Nanobody design against the toxin YoeB

The target is the toxin YoeB from the Parcubacteria group, and the sequence used here may be a single domain of the protein.

Target sequence: MPRINKSSTTPRFEKSFRNLSGEIRKSAEKKIVLFESEFLHPSLKTHKLKGPLSNFWAFSITKSYRVLFRFLKSNEVIYYDIDTHDIYKK

Starting nanobody sequence: QVQLQESGGGLVQAGGSLRLSCAVSGISVSDVIMYWYRQAPGKQRELVAIIPEPDVIYYADSAKGRFTISRDNTKNTVYLQMDNLKPEDTAVYYCNARDRSTDYWGQGTQVTVSS

This is the structural model for those sequences.
């Protein structure tokens, strides 16, 4: 199973994460743990973005919330943001 | 309609090399996660390699150091270079494209390694 051994965040991600409701934040924490242990797990729907964000990837936390990220190396990612569909706008 | 077609399989003596190709149409290899799997008779399909980005690559332990996955976005093709082949590498090799929750599979190419 491919795993993420090292992760970092941006100031945007940190701010967005702090602003999540307690319920969504708990879901985000659980999904990030799953993502780092098994980033290809079907429930995450991990995918590369198209258009203006084509250098980024996303995975699902809930039906509406996504984490925006990039690969830095094979086992390393940086989390850019966490938000609803607005994440794809900026 | 997404279509994946593997080629490059065949019969090779132990210690030899083969290069598999997976030609993809209907979707860009740069927009999806590309995989190689293999399945020997009577065994479960097993992961061989994954290439989410040209420079982000994962190998199963059985493939590390002997196999190299790569892709060519201009040809929309993914490759598996297999070196120092062993009889236990004998299997049908499949490429797979994953777009979110949807998987697309090729028909497979047979690799047979004789001792």

The site on the target combines the strand residues W57, F71 and K73 with the loop residues M1, P2, F39, L40, K45, T46, H47, K48, K50 and S74, a mix of nonpolar surface, polar groups and positive charges. All structures here are computed, and each effect on binding is a judgment from the modelled interface, not a measurement. Every candidate is made from the running best, initially the starting nanobody, and compared with it.

The first candidate changes E to D at position 53 and I to T at position 57, both in the binder's CDR2. E53 forms a salt bridge with target K48 and both hydrogen bonds to and rests against target W57, while I57 makes a backbone hydrogen bond to target S74. The candidate ranks lower. It yields no reliable model of the complex. The shorter aspartate may struggle to reach its partners, but the two substitutions cannot be separated.

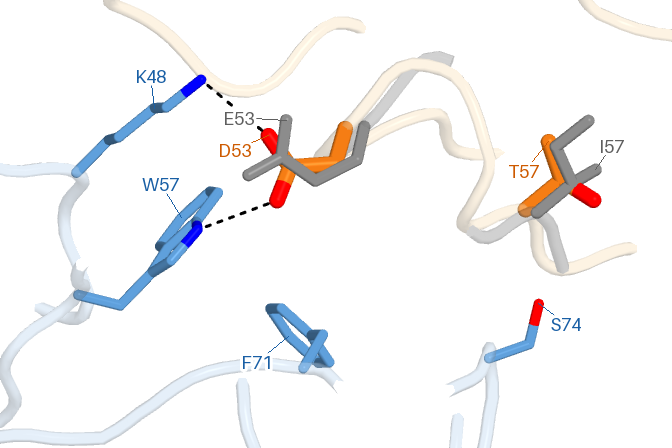
E to D at position 53 and I to T at position 57, with old side chains in gray, new ones in orange, and target K48, W57, F71 and S74 in blue. Each close-up shows one of several predicted models, with close polar atoms joined by dashes; the discussion ignores those that don't recur across predictions.

The next pairs I to A at position 33 in CDR1 with R to T at position 100 in CDR3. I33 lies against target L40 and W57, and R100 contacts target H47 and hydrogen bonds to it. Together they are predicted to impair binding greatly. The binder's placement becomes uncertain. Alanine would cover less of the nonpolar surface, though either change could contribute.

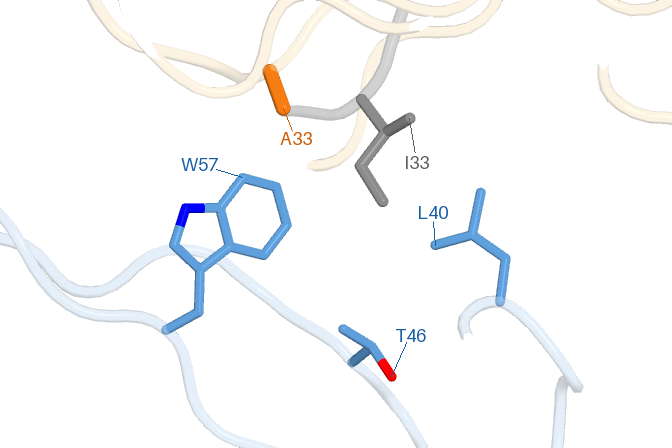
I to A at position 33, beside target L40, T46 and W57.

R to N at position 100 changes only the arginine that meets target H47. This ranks lower, with no dependable structure to inspect. Asparagine is shorter and uncharged, but there are no contacts to show whether either property matters.

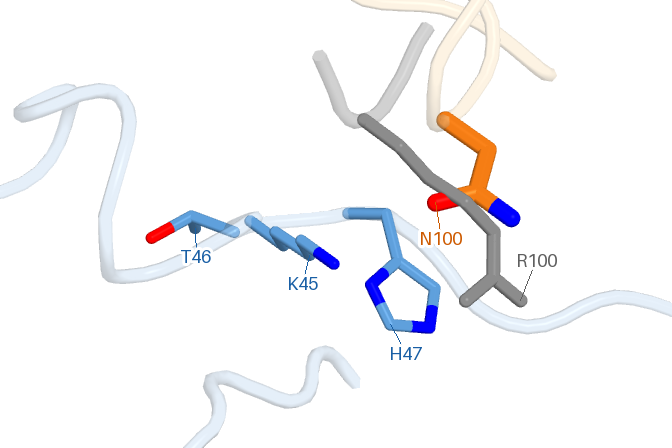
R to N at position 100, with target K45, T46 and H47.

Another candidate combines I to T at position 57 with R to F at position 100, altering the residues that hydrogen bond to target S74 and H47, respectively. Binding is predicted to suffer. The complex is not modelled with confidence, and since threonine could in principle keep a backbone bond, the cause remains open.

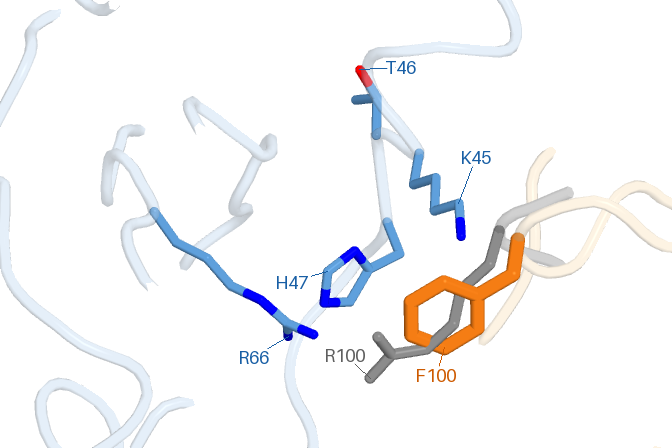
R to F at position 100, with target K45, T46, H47 and R66.

V to E at position 56 replaces a CDR2 valine that sits against target F71 and S74. The candidate ranks far lower. No trustworthy pose emerges, but a likely reason is the cost of stripping water from a carboxylate to place it against a phenylalanine ring.

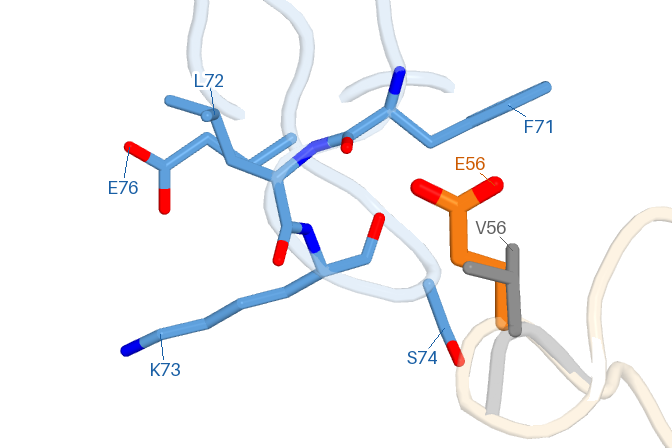
V to E at position 56, laid onto the earlier design's pose near target F71, L72, K73, S74 and E76.

In CDR1, Y to F at position 35 removes the hydroxyl from a ring that touches target L40. This is predicted to improve binding, and the candidate becomes the running best. F35 touches the same leucine, so the contacts alone do not explain the gain. Plausibly a wholly nonpolar ring suits this spot, where the hydroxyl had no hydrogen bond to the target.

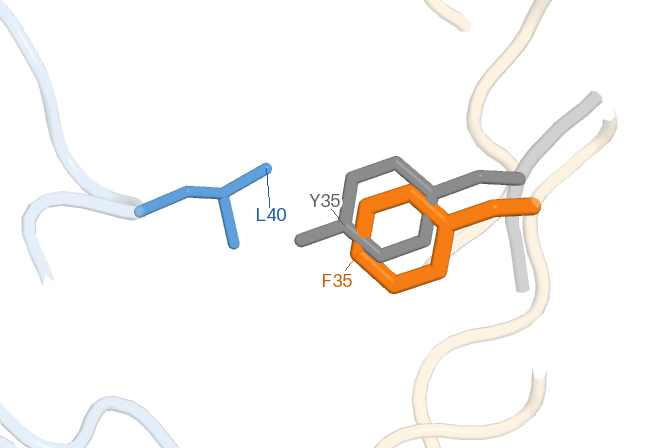
Y to F at position 35, next to target L40.

With F35 carried forward, the next candidate makes P to A at position 52 and Y to R at position 58, both in CDR2. P52 contacts target W57 and F71, while Y58 lies against target P2, F39 and S74 and hydrogen bonds to the S74 backbone. The pair ranks lower. A52 keeps only W57, and R58 keeps P2 and the backbone bond, adding a hydrogen bond to S74 but leaving F39. Binder D31 also loses its packing with target K50, as does binder I50 with target P2. The added polar contact apparently cannot repay the lost packing, although neither substitution is isolated.

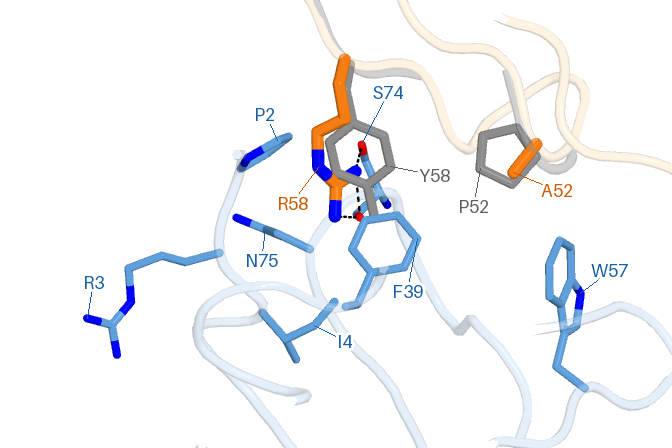
P to A at position 52 and Y to R at position 58, with target residues including P2, F39, W57 and S74.

R to T at position 98 alters a CDR3 arginine that only grazes target L40 in the running best. The result is a large predicted impairment of binding, with no reliable pose. So light a contact does not explain this. R98 hydrogen bonds to the L40 backbone in the starting model, and it may also support the shape of CDR3.

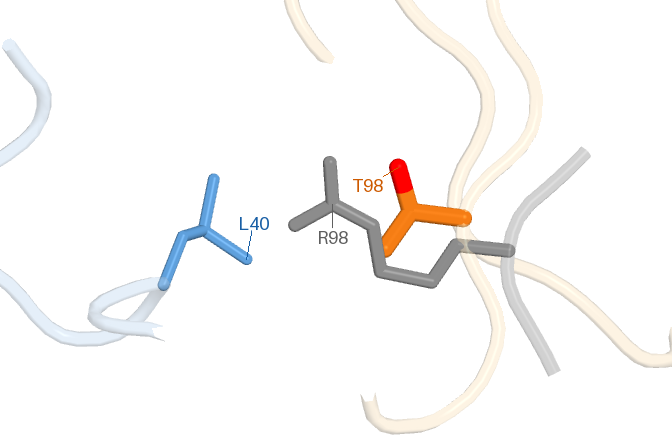
R to T at position 98, near target L40.

R to G at position 100 removes the side chain that rests on target H47 and hydrogen bonds to it. The candidate ranks about the same and is not kept. G100 only brushes target T46 and H47, suggesting that the arginine's contacts are dispensable. Loss of length or charge is therefore a poor explanation for the asparagine result, although that candidate also lacked F35.

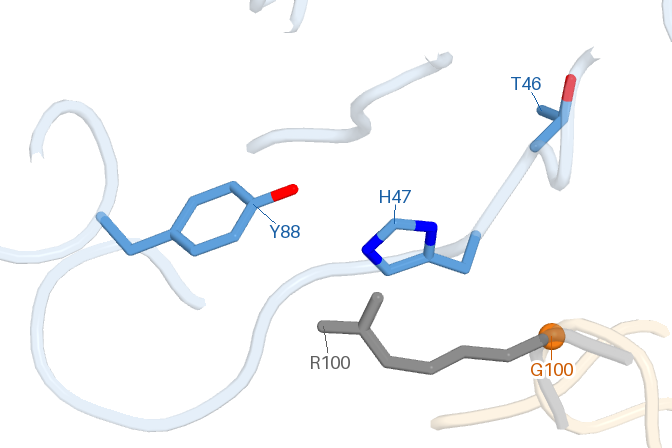
R to G at position 100, with target T46, H47 and Y88.

E to D at position 53 now comes with T to G at position 102 in CDR3. E53 engages target K48 and W57, whereas T102 has no consistent target contact. This candidate ranks far lower and cannot be placed with confidence. Both candidates with D53 fare poorly, which hints that glutamate's reach matters, but glycine could also loosen CDR3.

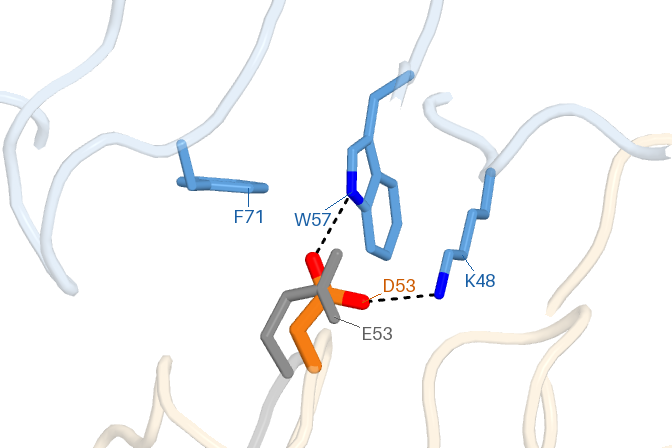
E to D at position 53, with target K48, W57 and F71.

S to E at position 101 replaces a CDR3 serine in marginal contact with target K45. It ranks higher and joins F35 in the running best. E101 lies along K45 and forms a salt bridge with it, so the gain probably comes from a longer, acidic side chain reaching a positive charge that serine left unpaired.

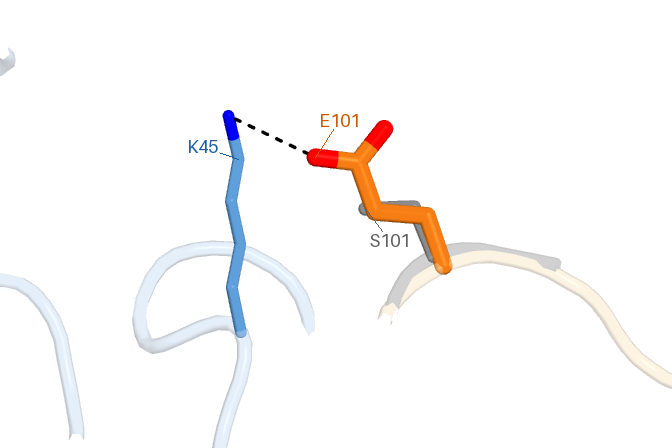
S to E at position 101, beside target K45.

In CDR1, D to F at position 31 changes an aspartate that rests against target K50. The substitution is predicted to impair binding severely. F31 still touches K50, but the salt bridge between that lysine and binder D99 disappears. The ring may displace the lysine, and it removes a negative charge from its surroundings.

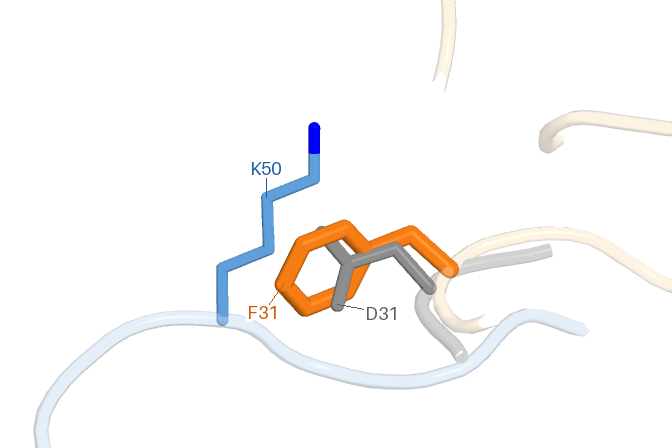
D to F at position 31, beside target K50.

The next candidate makes P to L at position 52 and R to K at position 100. P52 contacts target W57 and F71, while R100 touches and hydrogen bonds to target H47 and now lies near the like charge of target R66. The pair ranks higher, and both are carried forward. L52 adds target F39 to the proline's contacts, and K100 stays against H47 without the hydrogen bond or the close approach to R66. Around target S74, binder D55 gains a backbone hydrogen bond, while binder V56 loses its contact and binder Y58 its hydrogen bond. Fuller nonpolar packing, reduced repulsion or both could account for the gain.

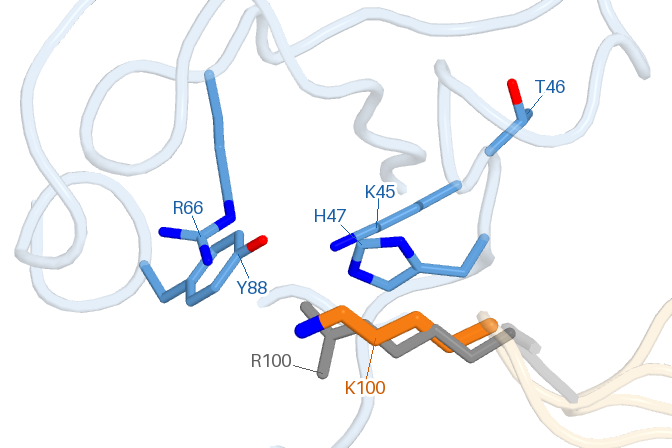
R to K at position 100, with target K45, T46, H47, R66 and Y88.

S to Q at position 30 lengthens a CDR1 residue that makes a backbone hydrogen bond to target K48. Predicted binding is essentially unchanged, and serine stays. Q30 makes the same bond, as expected for an interaction that depends little on the side chain.

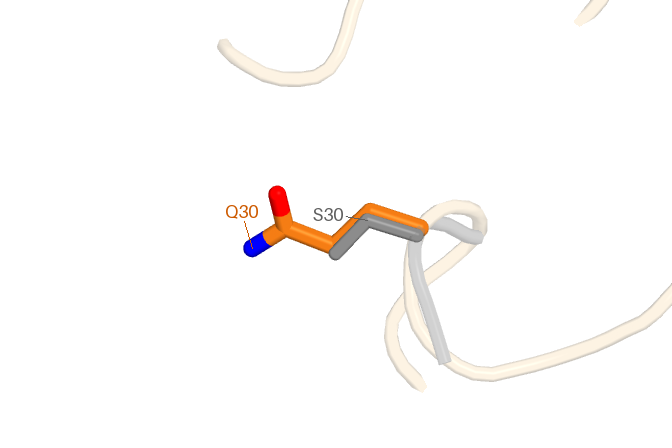
S to Q at position 30, with no target residue near enough to draw.

Y to F at position 58 takes the hydroxyl from a tyrosine that now contacts target M1 and P2 and hydrogen bonds to the M1 backbone. The candidate ranks about level with the running best and is not adopted. F58 lies against target P2, F39 and S74, suggesting that ring packing can make up for the missing hydrogen bond.

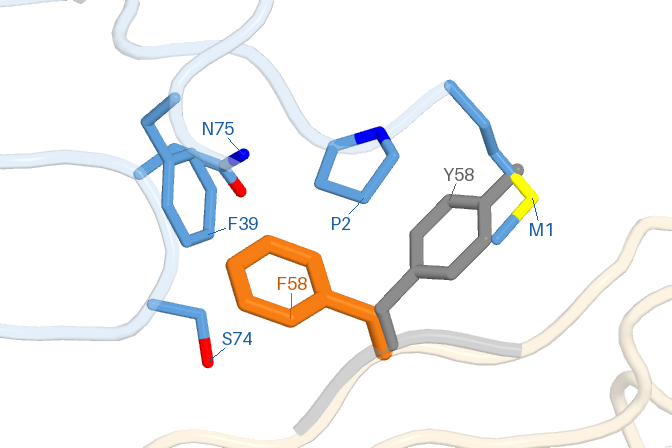
Y to F at position 58, with target M1, P2, F39, S74 and N75.

Y to G at position 58 removes the whole side chain that meets target M1 and P2. It ranks far lower, and the binder has no dependable placement. Beside the phenylalanine result, this points to the ring as the useful feature, though glycine's flexibility may also unsettle CDR2.

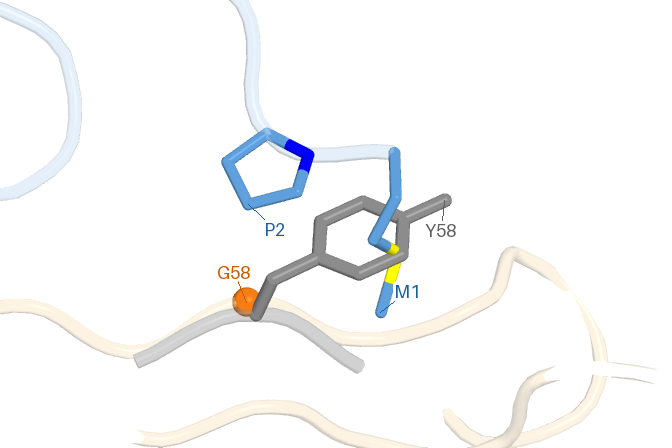
Y to G at position 58, near target M1 and P2.

The best design overall carries Y to F at position 35, P to L at position 52, R to K at position 100 and S to E at position 101. It ranks far higher than the starting nanobody, and its interface is predicted with confidence.

Final sequence: QVQLQESGGGLVQAGGSLRLSCAVSGISVSDVIMFWYRQAPGKQRELVAIILEPDVIYYADSAKGRFTISRDNTKNTVYLQMDNLKPEDTAVYYCNARDKETDYWGQGTQVTVSS

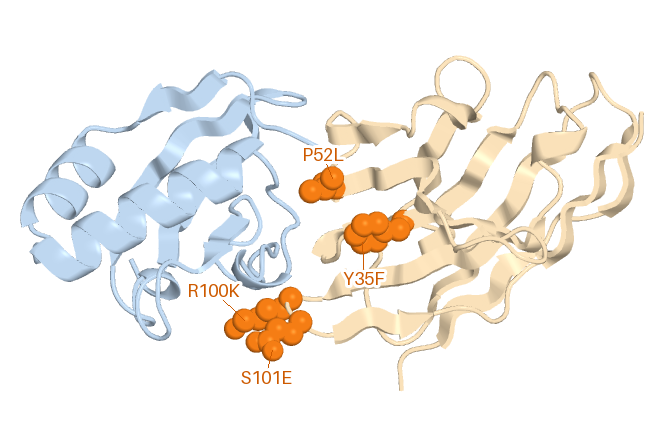
The whole final complex, with the target in pale blue, the binder in pale orange and side chains that differ from the start as orange spheres.

The predictions favor a binder that covers the target's nonpolar residues with nonpolar side chains. Binder I33 meets target W57, F35 meets L40, I50 meets P2 and L40, V56 meets F71, and L52 spans F39, W57 and F71. At binder position 58, an aromatic ring near target P2 is favored, with or without the hydroxyl. The support for L52 and K100 applies only to the pair.

They also favor acidic partners for the target's lysines: binder E53 for K48, E101 for K45, and D99 with D31 for K50. Of these, only E101 is shown to be a gain by a single substitution. Backbone hydrogen bonds from binder positions 30, 55 and 57 to target K48 and S74 complete the interface. Position 30 accepts glutamine, and position 100 accepts glycine as well as a basic residue, though asparagine is disfavored.

The predictions argue against an acid at binder position 56, phenylalanine in place of D31, removal of the ring at 58 and threonine in place of R98, despite that arginine's slight contact. Shortening I33 or E53 also looks risky, although that evidence comes only from paired substitutions.